The nanobody covers a mixed surface of helices and loops on a bacterial antitoxin SocA-like Panacea domain-containing protein, where exposed aromatic rings lie among polar and charged side chains. All structures and binding changes here come from a computer model's assessment of each variant, not from measurement.

Target sequence: MEDVQQIASYISQRYEKEYGRQIDEMKLHKLLYLTQREAIIETGEPLFEDQFEAWKYGPVLYSVHKAFQTDKLHGEMLSEETIGKYKKVFDKVFSSYAPKDSWSLSTLSHGEYSWRKAREGYDPDSACRAKIRVEDIRVDAQRIKQRRIMLNLLGV

Starting nanobody: EVQLVESGGGLVQPGGSLRLSCAASGFTSSRLTYIGWVRRAPGKGEELVARINENTGDTSYADSVKGRFTISADISKNTAYLQMNSLRVEDTAVYYCAKGGGYPADTPEAFVYWGQGTLVTVSS

Predicted complex (target, then binder):
């Protein structure tokens, strides 16, 4: 399991290098969620153990939120070995999702089974700190994996 | 690193007034531009009752307190205030001062520093 602060720092730095501006916090959390889901798709296992909270506008990692807001989003650099091991995961996230605006990513998050399951019993506008279970992220990961297999069969 | 200390809570009759104070110290991040008051009544969730952007002076209020509560800040004293007028029994709660960067601006869980809370009891 990787250190989520190192993953967040890597995503933030790569985003700044590729786009010439600092990543906004909403997008950072969206890309973190999609990175976790993608790791499950590609490797069968989550990349980090930290659990998202099901906030109103999408999944949030509170520790990353606090670090971002206090200018303490940092840690030891993610090793070149780890970057290489998960290159497929990071490249997919940056090619398919990083170009999308935060509104589009927020809409995508609200369609996720994992987020909706954690929000059961909460009003759409209410405060919610409920944890998103990794088992429910696996449900979304499987759905995406099956859709990709189907699209490849049709487009090849 | 950031400390928030509330004061001014207590017992008051319906229709009365209280003023809460929140003294802040030790913060260093330019992103922490918001200070707010969040209350938690017994058996209820958290409610953001008032918020101020310390840089712009912009305020917002929960509908439940509009016209009765006023948030203000004295930047020279690093202190924020909540003036509570026309108090009702349903205003009884523990009131927390909180500080954050405004993302998302309308959710109490988004604040990153919190005080210990001060109890306000509105009872005859």
């Amino acid at each position: 399991m990787e250190d989520v602060q190192q993953i967040a720092s890597y995503i933030s730095q790569r985003y700044e290098k590729e786009y010439g501006r600092q990543i906004d916090e909403m997008k950072l959390h969206k890309l973190l969620y999609l990175t976790q889901r993608e790791a499950i798709i590609e490797t069968g296992e989550p990349l980090f153990e930290d659990q998202f909270e099901a906030w109103k506008y999408g999944p949030v990692l509170y520790s990353v939120h606090k670090a971002f807001q206090t200018d303490k989003l940092h840690g030891e650099m993610l090793s070149e070995e780890t970057i290489g091991k998960y290159k497929k995961v990071f490249d997919k996230v940056f090619s398919s999702y990083a170009p999308k605006d935060s509104w589009s990513l927020s809409t995508l998050s609200h369609g996720e089974y994992s987020w909706r399951k954690a929000r059961e019993g909460y009003d759409p506008d209410s405060a919610c700190r409920a944890k998103i279970r990794v088992e429910d992220i696996r449900v979304d990961a499987q759905r995406i994996k099956q859709r990709r297999i189907m699209l490849n069969l049709l487009g090849v | 690193e950031v400390q928030l200390v509330e004061s001014g809570g207590g017992l008051v009759q319906p229709g009365g007034s209280l003023r809460l104070s929140c003294a802040a110290s030790g913060f260093t991040s330019s992103r922490l531009t918001y200070i707010g008051w969040v209350r938690r009544a017994p058996g209820k969730g958290e409610e953001l009752v008032a918020r101020i952007n310390e840089n712009t002076g912009d305020t917002s209020y929960a509908d439940s307190v509009k016209g009765r509560f006023t948030i203000s800040a004295d930047i020279s004293k690093n202190t924020a205030y909540l003036q509570m007028n026309s108090l009702r029994v349903e205003d009884t709660a523990v009131y927390y001062c909180a500080k954050g960067g405004g993302y998302p601006a309308d959710t109490p869980e988004a604040f990153v520093y919190w005080g210990q809370g001060t109890l306000v009891t509105v009872s005859s």

Numbering runs sequentially along each chain rather than following an antibody scheme. At the start, CDR1 meets target residues Phe68 to Asp71, while CDR3 reaches from that helix across target Trp55 to Arg129. Each trial modifies the incumbent, meaning the best design so far.

## Trial 1: positions 31 and 112

With p.Arg31Asn + p.Val112Gly, the design comes out far behind in the prediction. CDR1's Arg31 originally forms a salt bridge with target Asp71, and CDR3's Val112 rests against target His65 and Lys66. The variant cannot be placed reliably, so lost charge pairing and lost packing are both only suspects.

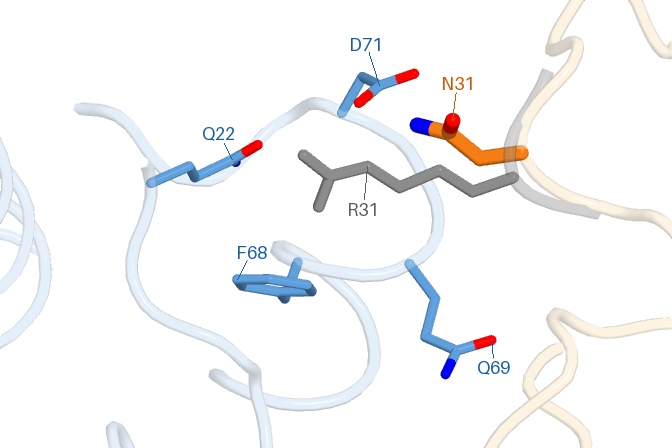
Mutation p.Arg31Asn overlaid on the earlier pose, with the old side chain gray, the new one orange, and target Gln22, Phe68, Gln69 and Asp71 blue. Only one of the repeated predictions is pictured each time, with dashes for its possible hydrogen bonds; a bond that most other predictions lack is treated as absent in the text.

## Trial 2: positions 106 and 109

The CDR3 pair p.Asp106Thr + p.Glu109Asp is predicted to impair binding severely. In the incumbent, Asp106 pairs with target Lys56 and hydrogen-bonds to Tyr57, while binder Glu109 reaches the target's Cys128 backbone. Threonine removes a charge and aspartate shortens the reach, though no dependable structure emerges to show which matters.

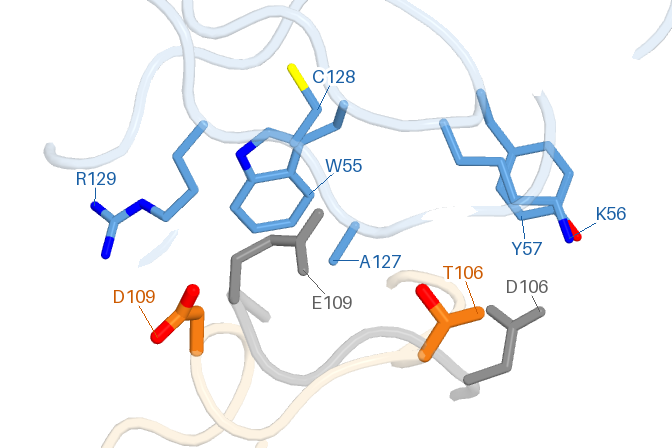
Mutations p.Asp106Thr + p.Glu109Asp beside target Trp55 to Tyr57 and Ala127 to Arg129.

## Trial 3: positions 101 and 112

A design carrying p.Gly101Leu + p.Val112Tyr is expected to be a much weaker binder. Both CDR3 sites adjoin the target helix, with Gly101's backbone hydrogen-bonded to target Gln69. Extra bulk may crowd this region, but the new arrangement is uncertain.

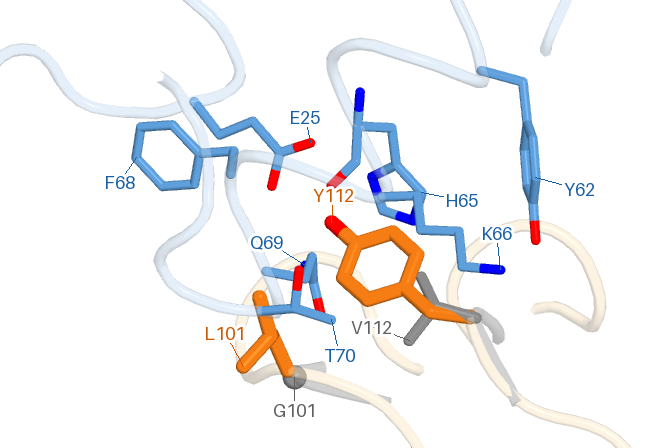
Mutations p.Gly101Leu + p.Val112Tyr overlaid on the earlier pose, near target His65, Lys66 and Gln69.

## Trial 4: positions 32 and 101

The combination p.Leu32Trp + p.Gly101Gln comes out behind in the prediction. CDR1's Leu32 and CDR3's Gly101 both touch target Gln69, so two larger residues might compete for room there. The model settles on no trustworthy placement.

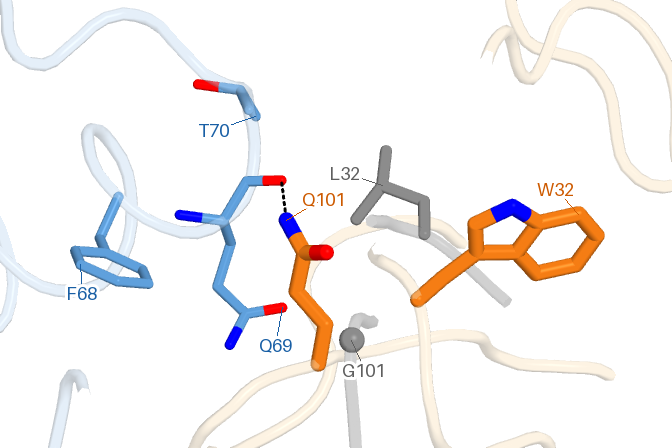
Mutations p.Leu32Trp + p.Gly101Gln with target Phe68, Gln69 and Thr70.

## Trial 5: position 102

On its own, p.Gly102Lys is predicted to improve binding greatly, and it is carried forward. This CDR3 residue only grazes target Gln69, before and after. Binder Tyr103 gains contact with target His29, while binder Arg31 loses some packing against target Asp71. These shifts hardly explain the gain; replacing a flexible glycine may steady the loop.

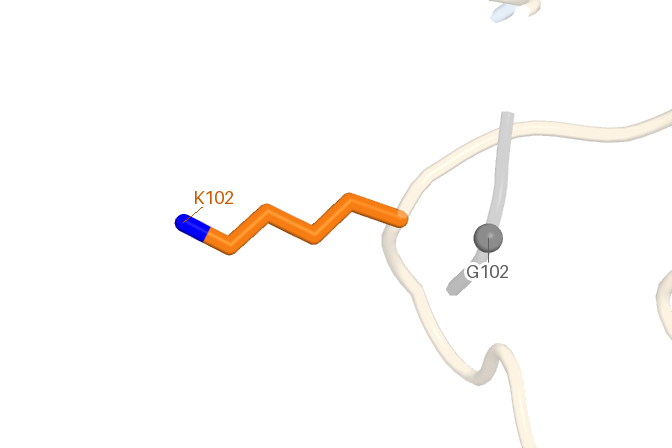
Mutation p.Gly102Lys, with no target residue near enough to draw.

## Trial 6: position 102

Next, p.Lys102Met gives what is expected to be a weaker binder. Unlike lysine, methionine settles against target Glu25, Met26, His29 and Trp55. Binder Tyr103 leaves the first three and moves to the target's Trp103. The hydrophobic newcomer apparently takes its neighbor's place, so its added contacts come at a price.

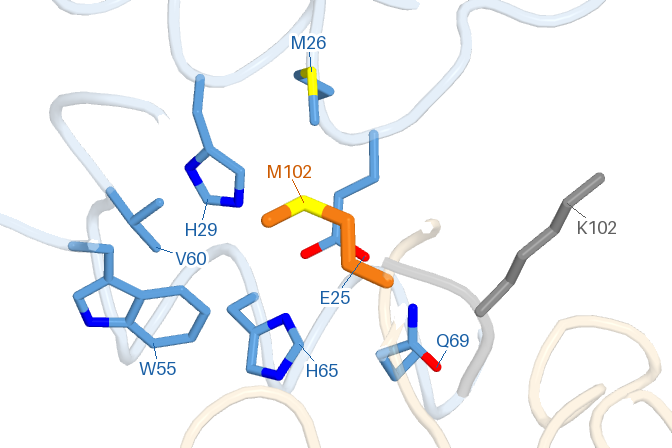
Mutation p.Lys102Met among target Glu25, Met26, His29 and Trp55.

## Trial 7: positions 32 and 103

The prediction puts p.Leu32Tyr + p.Tyr103His far behind the incumbent. Binder Leu32 previously touches target Gln69, and binder Tyr103 lies against target Glu25, Met26 and His29. Enlarging one or shrinking the other could spoil the fit, but there is no reliable complex to inspect.

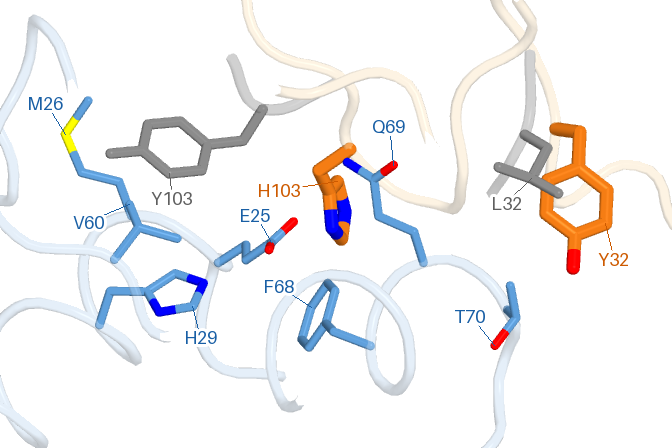
Mutations p.Leu32Tyr + p.Tyr103His overlaid on the earlier pose, near target Glu25, Met26, His29 and Gln69.

## Trial 8: positions 29 and 109

Together, p.Ser29His + p.Glu109Ala are predicted to impair binding. In CDR1, histidine still touches target Thr70 but lacks serine's hydrogen bonds to target Gln69 and Asp71. Alanine keeps target Trp55 and Arg129 but loses Ala127 and the Cys128 bond. The salt bridge from framework Glu46 to target Arg129 also disappears. Either mutation could be responsible.

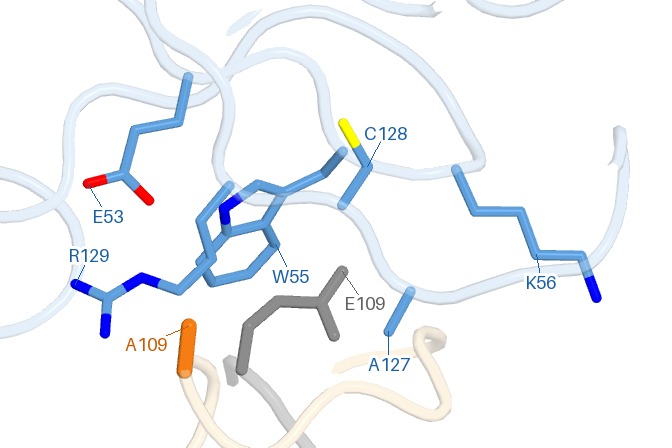
Mutation p.Glu109Ala near target Trp55, Ala127, Cys128 and Arg129.

## Trial 9: positions 32 and 110

Much weaker binding is expected from p.Leu32Asn + p.Ala110Phe. Asparagine replaces a hydrophobic neighbor of target Gln69. Phenylalanine adds a ring where CDR3's small Ala110 sits against target Trp55 and bonds through its backbone to His65. The variant's position is too uncertain to assign new contacts.

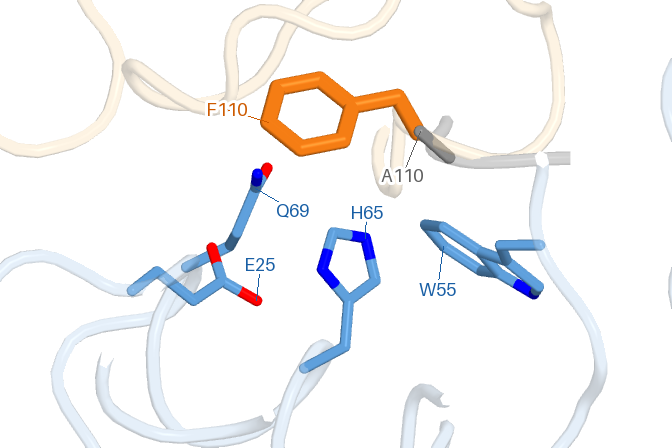
Mutation p.Ala110Phe with target Glu25, Trp55, His65 and Gln69.

## Trial 10: positions 104 and 110

The pairing p.Pro104Gly + p.Ala110Phe falls far behind in the prediction. CDR3's Pro104 lies against target Trp55 and Tyr57, whereas glycine scarcely reaches Trp55 and probably loosens the loop. Binder Phe110 keeps alanine's contacts and adds target Arg129, but binder Glu46, Thr107 and Pro108 each lose an interaction.

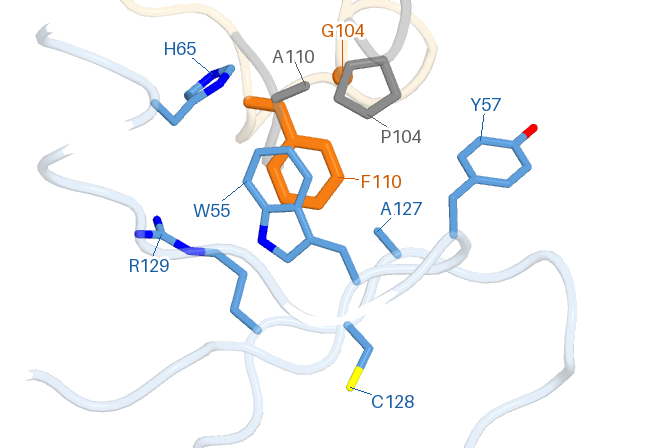
Mutations p.Pro104Gly + p.Ala110Phe around target Trp55, Tyr57, His65 and Arg129.

## Trial 11: position 109

The single mutation p.Glu109Val is predicted to impair binding. Valine retains packing with target Trp55 and Arg129, but loses Ala127, and its side chain cannot hydrogen-bond to Cys128. Binder Glu46, Thr107 and Pro108 again lose interactions, suggesting that glutamate helps anchor this whole edge.

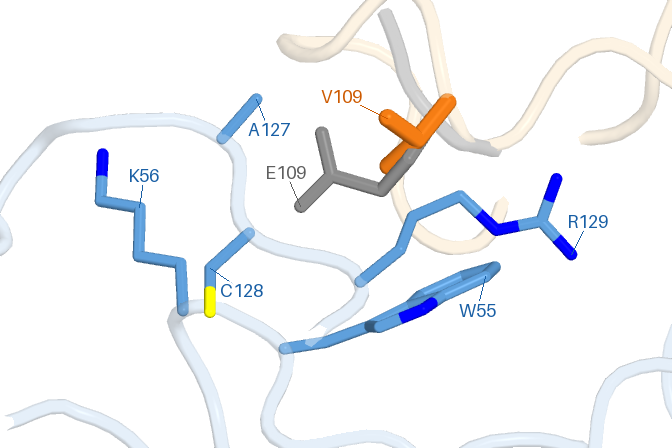
Mutation p.Glu109Val beside target Trp55, Lys56 and Ala127 to Arg129.

## Trial 12: positions 54 and 105

With p.Glu54Arg + p.Ala105Glu, the design comes out ahead in the prediction, and both mutations join Lys102 in the incumbent. Neither site, in CDR2 and CDR3 respectively, touches the target consistently before or after.

Elsewhere, binder Lys102 takes over Tyr103's backbone bond to target Gln69, Tyr103 trades target Met26 and His29 for Trp55, and binder Arg31 regains packing with target Asp71. The benefit looks indirect and cannot be credited to either mutation alone.

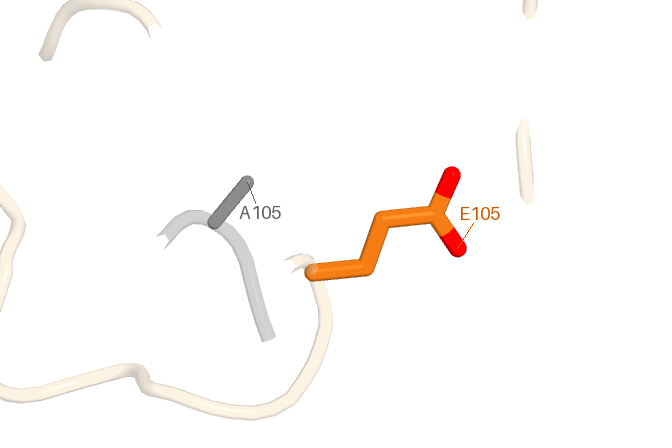
Mutation p.Ala105Glu, with no target residue within drawing range.

## Trial 13: positions 106 and 110

A large loss of binding is predicted for p.Asp106Pro + p.Ala110Asp. Proline cannot reproduce aspartate's polar bonds to target Lys56 and Tyr57, and binder Asp110 would put a charge against target Trp55. Both explanations are tentative because the model finds no convincing complex.

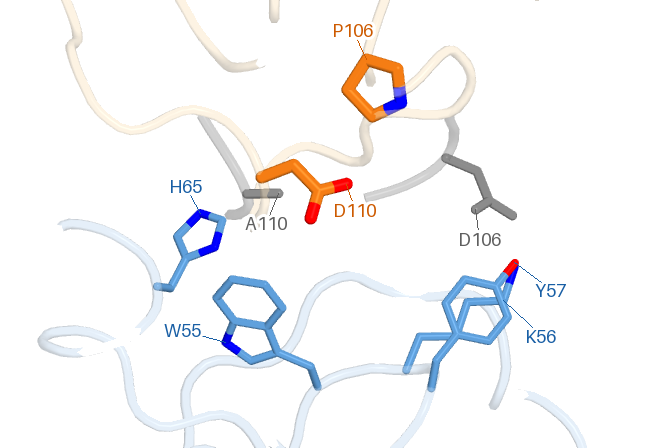
Mutations p.Asp106Pro + p.Ala110Asp overlaid on the earlier pose, with target Trp55, Lys56, Tyr57 and His65.

## Trial 14: position 110

Tested alone, p.Ala110Phe comes out far behind in the prediction. Phenylalanine preserves alanine's interactions with target Trp55 and His65, while binder Tyr103 gains contacts and binder Thr107 leaves target Tyr57. The contacts do not explain so large a drop, though the ring may strain the loop's fit.

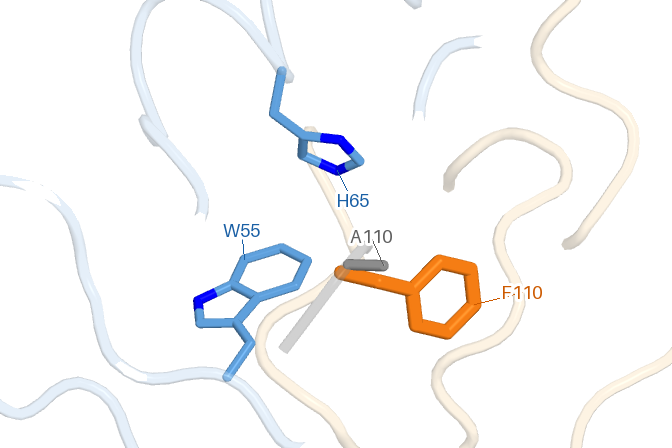
Mutation p.Ala110Phe next to target Trp55 and His65.

## Trial 15: positions 29 and 104

The variant p.Ser29Asn + p.Pro104Trp is expected to be a far weaker binder. Asparagine gives up serine's hold on target Gln69 and Thr70. Tryptophan spreads beyond proline's current partners, target Met26 and Tyr57, onto Glu25, His29, Trp55 and Val60. Binder Tyr103 loses target Glu25 and Trp55, which resembles the displacement in trial 6.

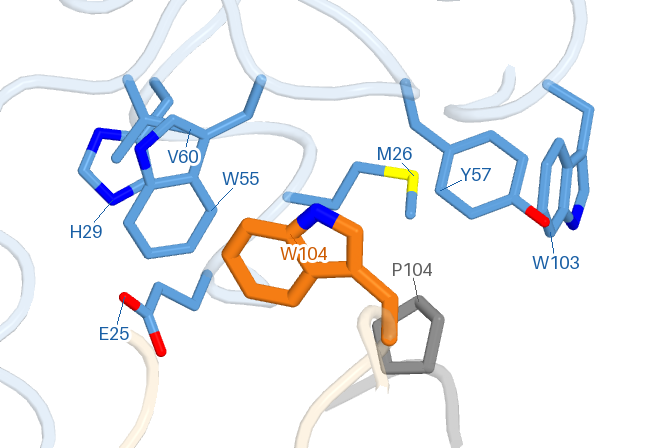
Mutation p.Pro104Trp among target Glu25, Met26, His29, Trp55, Tyr57 and Val60.

## Trial 16: positions 32 and 113

Introducing p.Leu32Thr + p.Tyr113Lys is predicted to impair binding sharply. In the incumbent, Leu32 leans on target Gln69 and CDR3's Tyr113 on target Thr70. More polar replacements may cover this helix end less well, although their placement is unresolved.

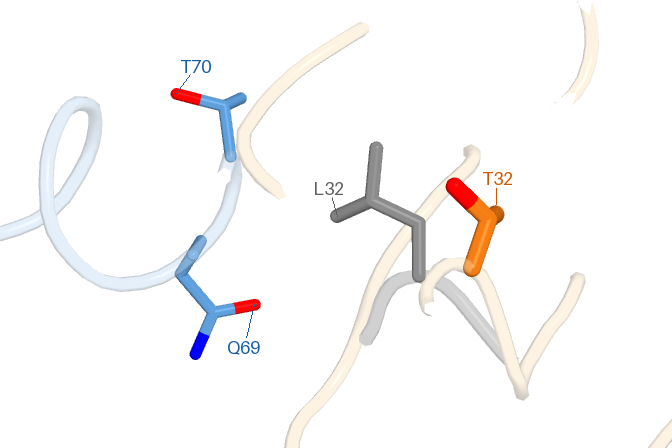
Mutation p.Leu32Thr overlaid on the earlier pose, beside target Gln69 and Thr70.

## Trial 17: position 101

By itself, p.Gly101Arg lands far behind in the prediction. Arginine keeps the backbone bond to target Gln69, bonds to the Phe68 backbone and forms a salt bridge with Asp71. However, binder Arg31 loses its own Phe68 bond and Asp71 packing, and binder Ser29 leaves target Thr70. The new arginine seems to compete with CDR1.

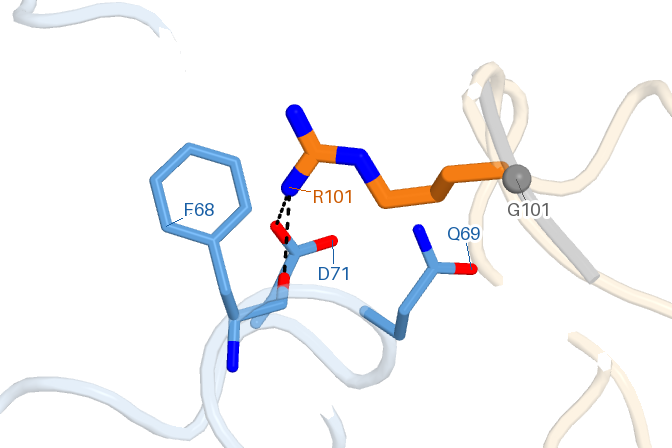
Mutation p.Gly101Arg with target Phe68, Gln69 and Asp71.

## Trial 18: positions 32 and 109

The pair p.Leu32Ile + p.Glu109Asp is expected to make a much weaker binder. Isoleucine still touches target Gln69. Aspartate gains a salt bridge to target Arg129 but loses Ala127 and the Cys128 bond. Reach may matter more than charge here, though isoleucine could also contribute.

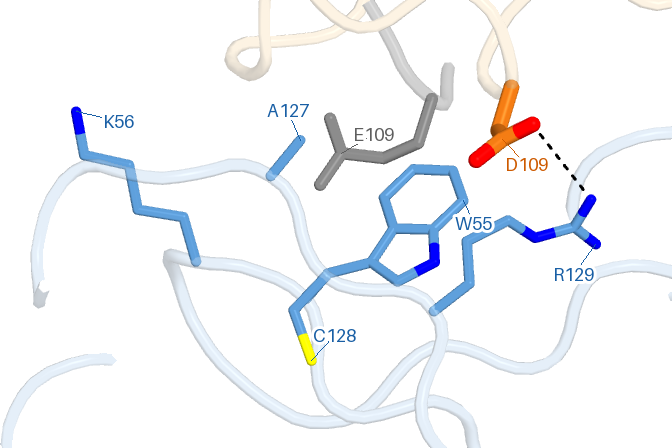
Mutation p.Glu109Asp near target Trp55, Ala127, Cys128 and Arg129.

## The resulting design and what the target favors

The best design is the one from trial 12, carrying p.Glu54Arg + p.Gly102Lys + p.Ala105Glu. It comes out far ahead of the start in the prediction, with moderate confidence in the modelled interface.

Final nanobody: EVQLVESGGGLVQPGGSLRLSCAASGFTSSRLTYIGWVRRAPGKGEELVARINRNTGDTSYADSVKGRFTISADISKNTAYLQMNSLRVEDTAVYYCAKGGKYPEDTPEAFVYWGQGTLVTVSS

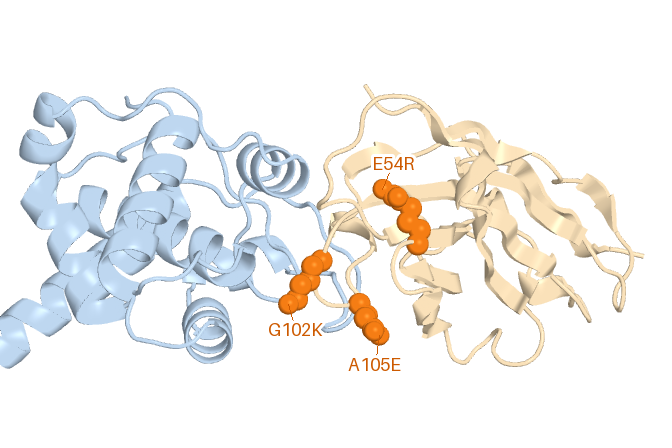
The whole final complex, with the target pale blue, the binder pale orange and side chains that differ from the start as orange spheres.

The predictions favor keeping the binder's existing contact residues: Ser29, Arg31 and Leu32 for hydrogen bonding, charge pairing and packing around target Phe68 to Asp71; the rings of Tyr103 and Pro104 near target Trp55 and Tyr57; and acidic Asp106 facing target Lys56. That evidence comes from paired mutations. Single mutations argue more directly for glycine at binder position 101, a long hydrogen-bonding glutamate at 109 and a small alanine at 110.

The predicted gains come from side chains with little direct contact: Lys102, and Arg54 together with Glu105. The model disfavors bulky substitutions that displace a neighbor, even when they touch more of the target.